The target is a DUF6984 domain-containing protein.

Target sequence: MDRELTDCEKSFIREVAARLDPEDGARLTHDLANAHAEPMLDDGSLILFHIDGYQRPQERGQHTYPYEGTLKDADGAVVDVLLLADPADRLFQLEFLRWGDGPLKKPDWTTLKIVHISDRGKF

Starting nanobody, numbered sequentially along the chain: EVQLVESGGGLVQPGGSLRLSCAASGFTFSNYFMSWVRQAPGKGLEWIGRIENGGYARYNPSLKSLVTISRDNSKNTLYLQMNSLRAEDTATYYCARAELGATQRIGEFDIWGQGTTVTVSS

This is the structural model for those sequences.
Amino acid sequence: MDRELTDCEKSFIREVAARLDPEDGARLTHDLANAHAEPMLDDGSLILFHIDGYQRPQERGQHTYPYEGTLKDADGAVVDVLLLADPADRLFQLEFLRWGDGPLKKPDWTTLKIVHISDRGKF
Amino acid sequence: EVQLVESGGGLVQPGGSLRLSCAASGFTFSNYFMSWVRQAPGKGLEWIGRIENGGYARYNPSLKSLVTISRDNSKNTLYLQMNSLRAEDTATYYCARAELGATQRIGEFDIWGQGTTVTVSS
Repeated sequence: MDRELTDCEKSFIREVAARLDPEDGARLTHDLANAHAEPMLDDGSLILFHIDGYQRPQERGQHTYPYEGTLKDADGAVVDVLLLADPADRLFQLEFLRWGDGPLKKPDWTTLKIVHISDRGKF
Repeated sequence: EVQLVESGGGLVQPGGSLRLSCAASGFTFSNYFMSWVRQAPGKGLEWIGRIENGGYARYNPSLKSLVTISRDNSKNTLYLQMNSLRAEDTATYYCARAELGATQRIGEFDIWGQGTTVTVSS
């Protein structure tokens, strides 16, 4: 069941778009403006986007955007926030990747930091 | 038939190194994220890391200094390099085909190998 994106989701995607090369950023901004969200997992850790008027390729071949987030979950666990594109470079999924025990609890978006993937691990 | 087959396990002394391989067949390997998972005797599953189609790998922070995940898409093979092995690294090691997404939702992997056992002991 589709829903509107939350303000936090929109803000994150806009911040990623602002950091991309102009052509890629414009495409992501356009996709965001036409997107609806479908949660794919019961803990909210994977969200599929549907873009009005766009039919996704059937091929697999998704890839992450080169900017990602990190934040803290409710129990203090570090969570990676990954934005993914489909093979046609269109907005595809948002993933909360938690390495510790248990499912995603409640991401604290006030702790969000956005980094380039080449700078991951520096902080 | 979709298959993942691990190899390279065995007995190794503490401080040693070991390279595990995972041979994939029956699917387009280069279209999938792949993962390594381990299970120590009497313990739950522990997600080691995930590698994307193009080779970018992400690791469980508790293990990142101990392991390196790589893949060779031309050979349909996934690798796990382990260094400075300790007794607590004794486990059965599995490769798994990752559907994109599930934060520590190991139950969301759709294809698993049978595993290869690593024993770290004097």

Every structure and outcome here reflects how a computational model saw the interface, and none was measured in a lab.

The first round made the mutation E99->Y in the binder's CDR3 loop, and the modelled interaction stayed about the same. The glutamate had formed a salt bridge with target R60, while the tyrosine met that residue through a backbone hydrogen bond. Binder L100 also lost its packing against target Q62. The salt bridge seemed replaceable, and the starting design remained the running best.

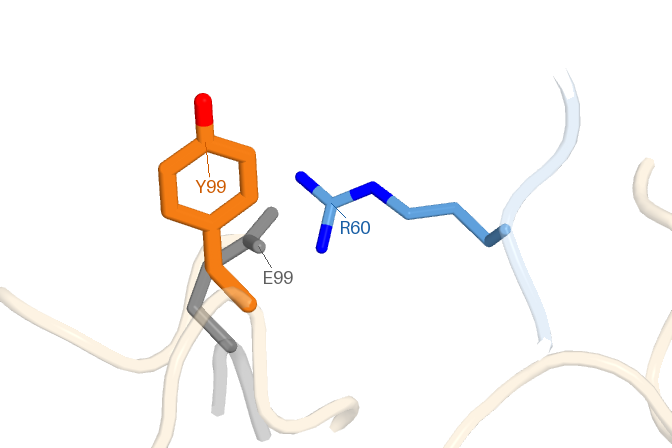
E99->Y beside target R60, with the old side chain in gray, the new one in orange and the target in blue. These views use one predicted model apiece and draw its polar contacts as dashes; the discussion ignores those that don't recur across predictions.

Next came T103->Q, also in CDR3, with no real change in the modelled interaction. Both side chains only grazed target E95 and L97, so the longer amide found little extra to hold. Elsewhere, binder E99 gained a backbone hydrogen bond to target R60, and binder L100 came off target Q62. The mutation was not kept.

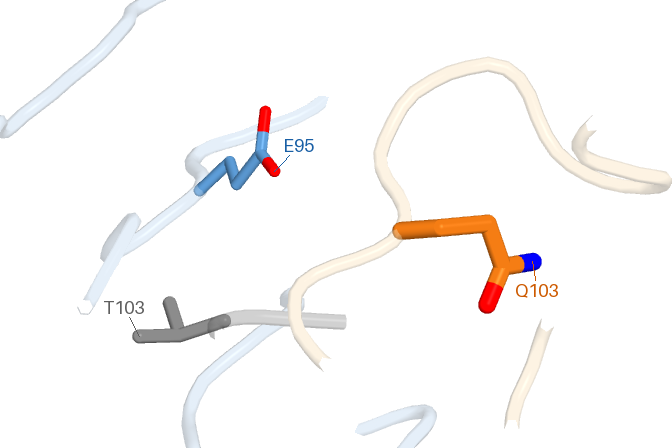
T103->Q near target E95, with the old binder laid onto the new pose.

In CDR2, R50->F left the predicted strength roughly where it was. The arginine's salt bridge with target E95 gave way to phenylalanine packing against target L97 and W99, and binder L100 again lost target Q62. Hydrophobic contact may have paid for the missing charge pair, but with no net gain, R50 stayed.

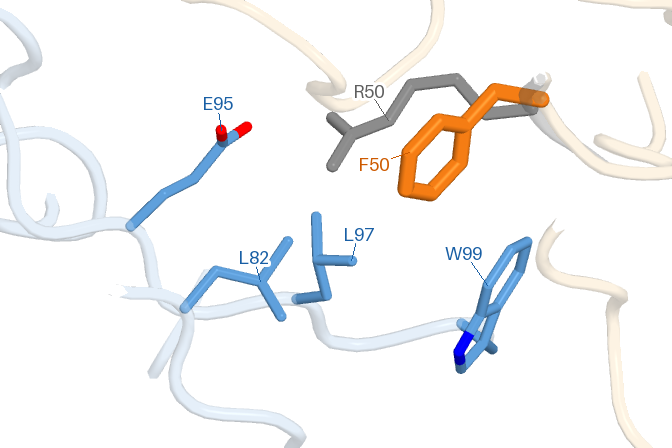
R50->F among target L82, E95, L97 and W99.

With F33->E in CDR1, the modelled interaction got weaker. The phenylalanine had rested against target Q62 and L84, whereas the glutamate gave up that packing and brought a negative charge close to target E95. Both effects probably hurt. Binder L100 lost target Q62 as well, and a new hydrogen bond from binder R58 to target T64 did not compensate. F33 was retained.

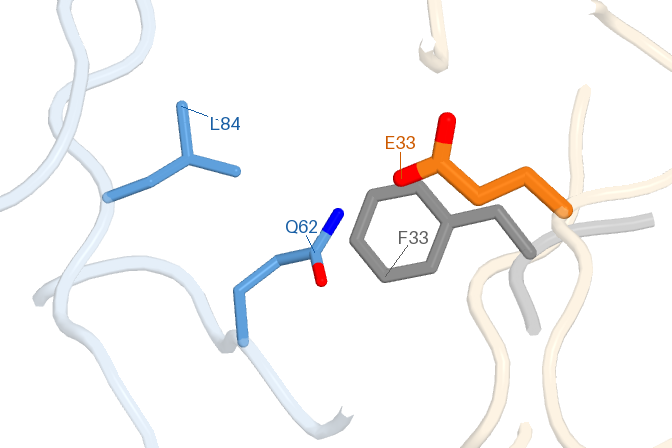
F33->E with target Q62 and L84.

The following round paired A98->Y with T103->Q and weakened the modelled interaction. Both positions stayed marginal: binder residue 98 went from brushing target R60 to brushing Q62, and binder residue 103 from target E95 and L97 to L41. Binder F33 even gained packing on target H63, so the contacts do not explain the decline. Since T103->Q alone had been neutral, suspicion falls on the bulky tyrosine or the combination. Neither was kept.

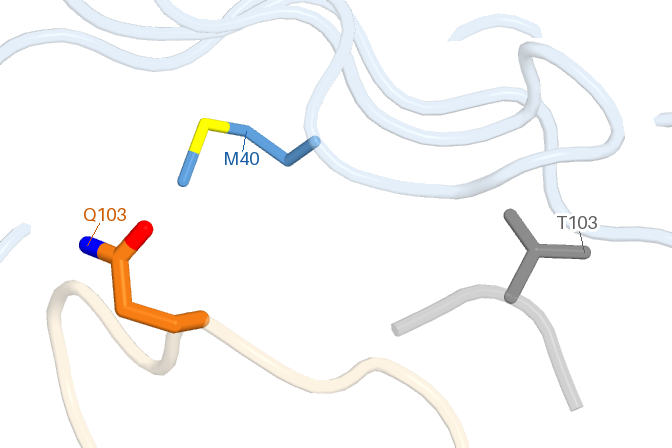
T103->Q and target M40, with the old binder superimposed on the new pose.

G101->S in CDR3 made little difference to the modelled interaction. The glycine had skimmed target L46, and the serine added only glancing contact with target Q62, Q93 and E95. Binder Q104 picked up a hydrogen bond and packing with target E95, but these brought no overall benefit, and the starting design was still the running best.

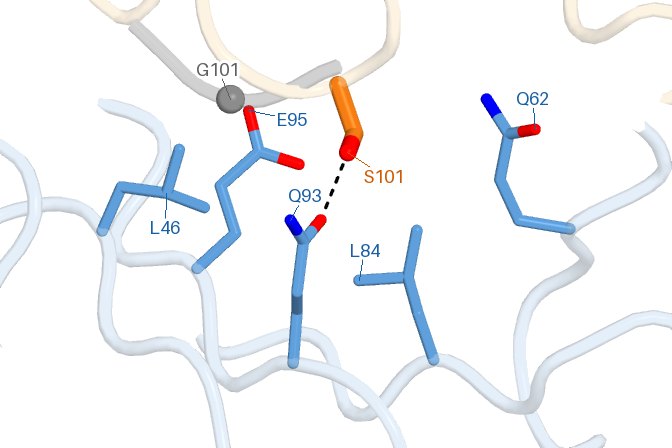
G101->S surrounded by target L46, Q62, L84, Q93 and E95.

When the binder took Q104->S, the modelled interaction got stronger. The glutamine had leaned on target R98 and hydrogen-bonded to the backbone of target G102. The serine sat against a different patch, target S45 and E95, while binder A102 gained packing on target L84 and binder L100 left target Q62. A smaller side chain plausibly let CDR3 settle closer to this surface. This design became the running best.

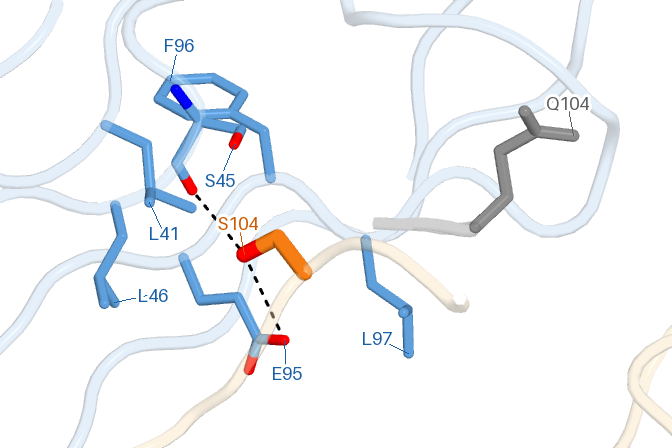
Q104->S with target L41, S45, L46, E95, F96 and L97, the old binder overlaid on the new pose.

On that background, A102->H strengthened the modelled interaction again. Alanine had packed only against target L84. Histidine kept that contact, extended to target L46 and Q62, and hydrogen-bonded to target Q62 and Q93. A ring with polar nitrogens seems well suited to a site mixing leucines with glutamines. Binder E99 also gained a backbone hydrogen bond to target R60, and H102 joined S104 in the running best.

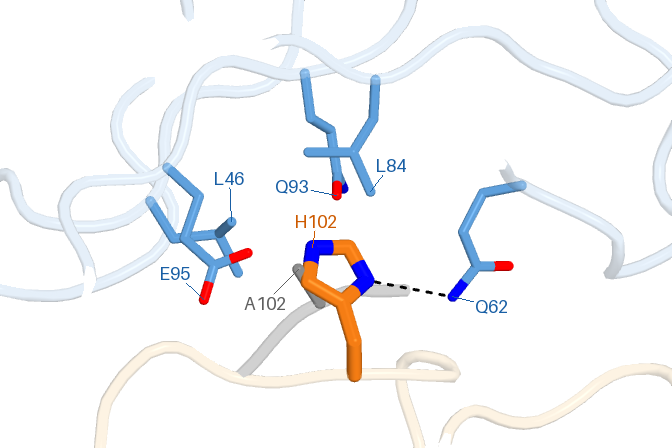
A102->H among target L46, Q62, L84, Q93 and E95.

Y32->I in CDR1 and Y59->S in CDR2 were tried together, and the modelled interaction held steady. Before and after, binder residue 32 only brushed target R60, and binder residue 59 only brushed target W99. Binder R97 ended up near the like charge of target R60. Neither tyrosine ring appeared to contribute much, and the pair was set aside.

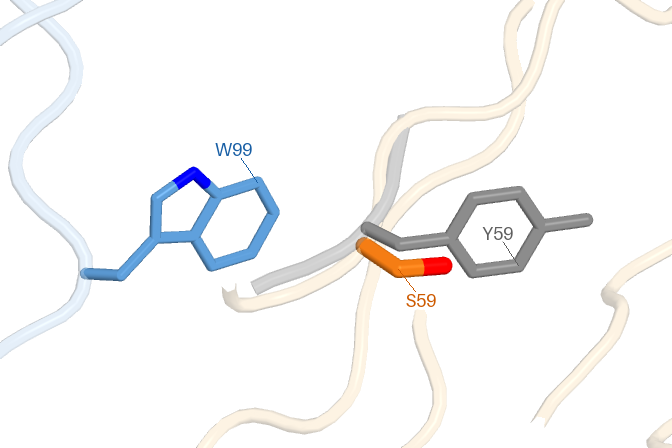
Y59->S next to target W99.

R105->H in CDR3 gave a weaker modelled interaction. The arginine had formed salt bridges with target D42 and D43 while packing on target L41 and D43. Histidine, shorter and mostly uncharged, managed just a hydrogen bond to D43, which probably served this acidic loop less well. Binder H102 also lost its packing on target L84, and new contacts with target L97 and R98 did not make up the difference. R105 stayed.

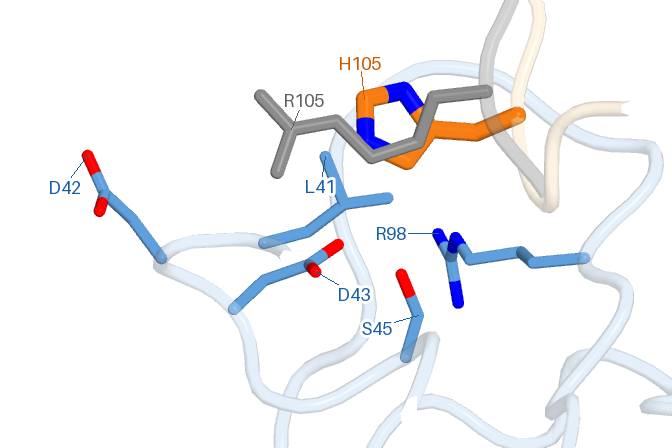
R105->H with target L41, D42, D43, S45 and R98.

After S104->R, the modelled interaction was far weaker. In the running best, the serine hydrogen-bonded to target S45, including its backbone, and packed against target S45 and E95. The arginine instead bonded to the backbone of target R98 and G100 and lay against R98, positive charge beside positive charge. Binder G101 and H102 both lost their hold on target Q62. Like the original glutamine, it may have been too long for the serine's niche, now with repulsion added. It was discarded.

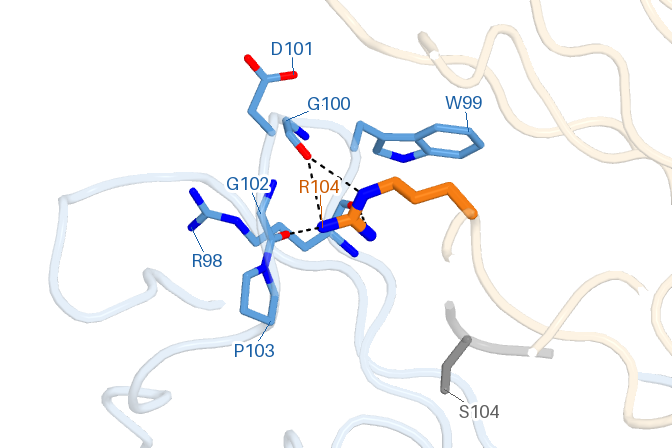
S104->R along target residues R98 to P103, with the old binder laid onto the new pose.

Another round combined Y59->K with L100->G, and the modelled interaction grew stronger. Lysine merely grazed target W99, as tyrosine had. Glycine kept the leucine's faint contact with target R60 and Q62 but not L46, and binder R50 gained packing on target W99. These small shifts do not clearly explain the gain. Glycine may have eased the shape of CDR3, but neither mutation was tested alone, so neither can claim the credit. Both entered the running best.

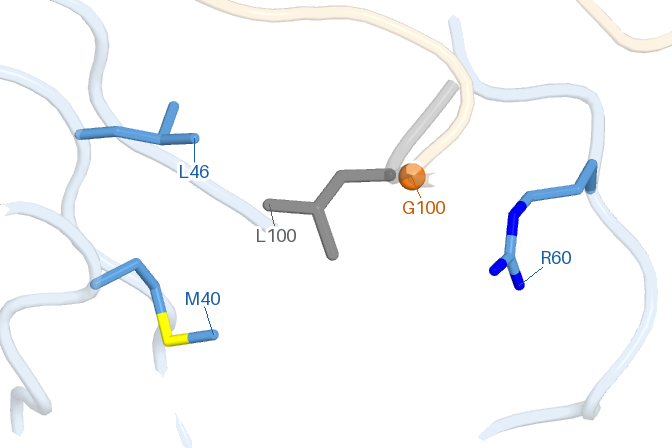
L100->G near target M40, L46 and R60.

R58->K in CDR2 weakened the modelled interaction. Lysine preserved the salt bridge with target E68 and the packing on target L82 and W99, added a salt bridge with target D80, and no longer crowded the like charge of target R120. Binder Y56 gained contacts with target E68 and R120 too. The only evident loss was a backbone hydrogen bond between binder G101 and target Q62, so the contacts account poorly for this result. The arginine was kept.

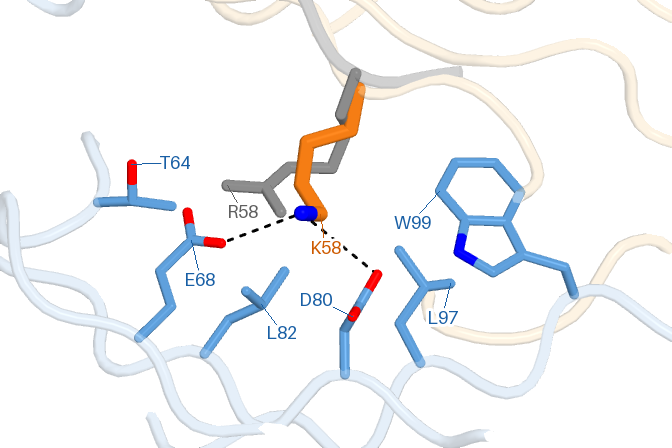
R58->K amid target T64, E68, D80, L82, L97 and W99.

The mutation R105->Y made the modelled interaction much weaker. Tyrosine abandoned target L41, D42 and D43 to lie against target G102 and P103. Among other shifts, binder H102 lost target L84, and binder R50 traded target W99 for L97. Together with the histidine result, this suggests that a ring cannot stand in for a long, positively charged side chain at those aspartates. The running best was unchanged.

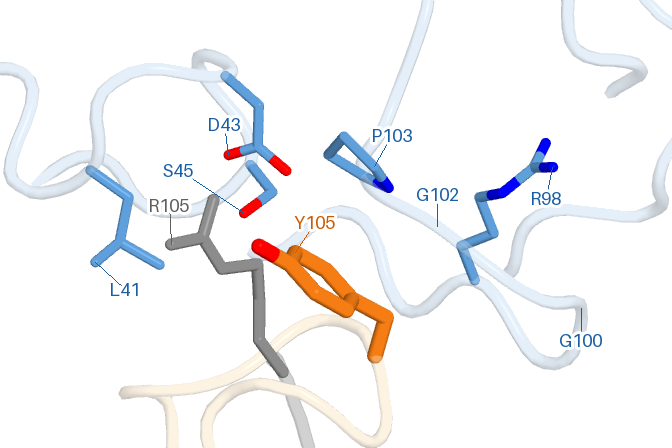
R105->Y with target L41, D43, S45, R98, G100, G102 and P103.

Back in CDR1, F33->L sharply weakened the modelled interaction. Leucine made no consistent contact where phenylalanine had packed on target Q62 and L84, and binder G101 lost its backbone hydrogen bond to Q62. With both glutamate and leucine falling short, the reach and flat face of the aromatic ring probably mattered more than hydrophobicity alone. F33 remained.

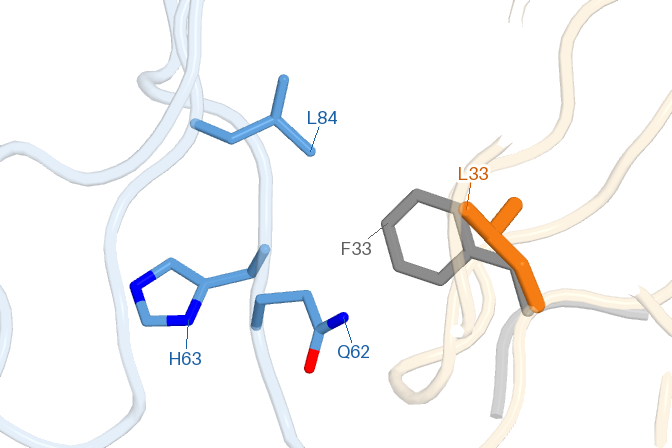
F33->L beside target Q62, H63 and L84.

H102->F and T103->S came as a pair, and the modelled interaction got far weaker. In the running best, histidine packed on target L84 and hydrogen-bonded to target Q93. Phenylalanine packed on target L46 and Q93 but could not supply that bond. Binder residue 103 stayed peripheral, while binder R105 lost packing on target D43 and binder G101 its bond to target Q62. Losing the polar ring is a plausible cause, though T103->S cannot be excluded. Both were dropped.

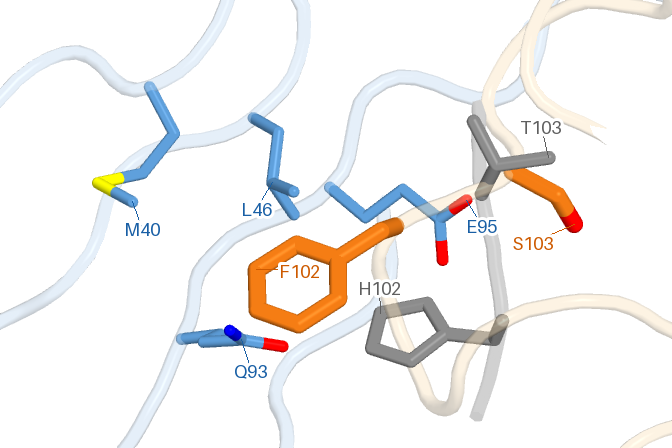
H102->F and T103->S with target M40, L46, Q93 and E95, the old binder superimposed on the new pose.

N53->T in CDR2 left the modelled interaction essentially unchanged and was not carried forward. Asparagine had lightly touched target G61 and Q62, and threonine only Q62. Binder N31 gained a backbone-to-backbone hydrogen bond with target G61, and the backbone hydrogen bond to target Q62 passed from binder G101 to binder G100, apparently an even exchange.

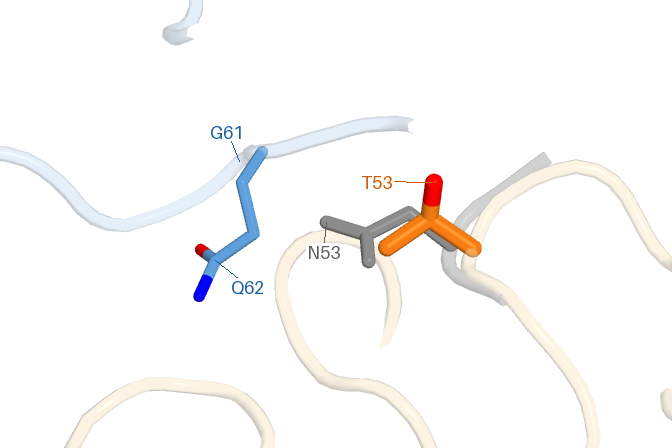
N53->T near target G61 and Q62.

The best design overall carried Y59->K, L100->G, A102->H and Q104->S. Its modelled interaction was far stronger than the starting nanobody's, and its interface was predicted with confidence.

Final sequence: EVQLVESGGGLVQPGGSLRLSCAASGFTFSNYFMSWVRQAPGKGLEWIGRIENGGYARKNPSLKSLVTISRDNSKNTLYLQMNSLRAEDTATYYCARAEGGHTSRIGEFDIWGQGTTVTVSS

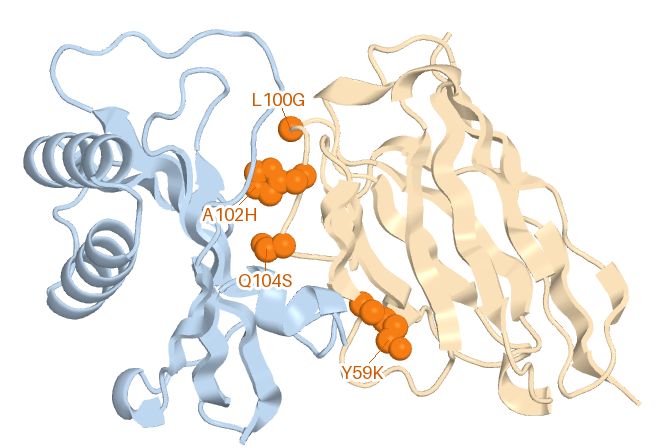
The whole final complex, with the target in pale blue, the binder in pale orange and the side chains that differ from the start as orange spheres.

For this target, the predictions favor a CDR3 with a small polar residue at 104 to fit against target S45 and E95, a histidine at 102 to pack on target L84 and hydrogen-bond to Q93, and an arginine at 105 to pair with target D42 and D43. Outside that loop, they favor an aromatic ring at binder position 33, against target Q62 and L84, and arginine over lysine at binder position 58, beside target E68. Lysine at 59 and glycine at 100 in the binder are supported only as a pair.

Binder W47, N60 and P61 packed around target W99, and binder E52 hydrogen-bonded to target T64, though none of these was varied. Binder position 50 accepted either a salt bridge or aromatic packing, and the substitutions tried alone at 53, 99, 101 and 103 made little difference. The predictions argue against long side chains at 104, especially positive ones, against rings in place of R105, against acidic or smaller aliphatic residues at 33, and, less certainly, against a nonpolar ring at 102.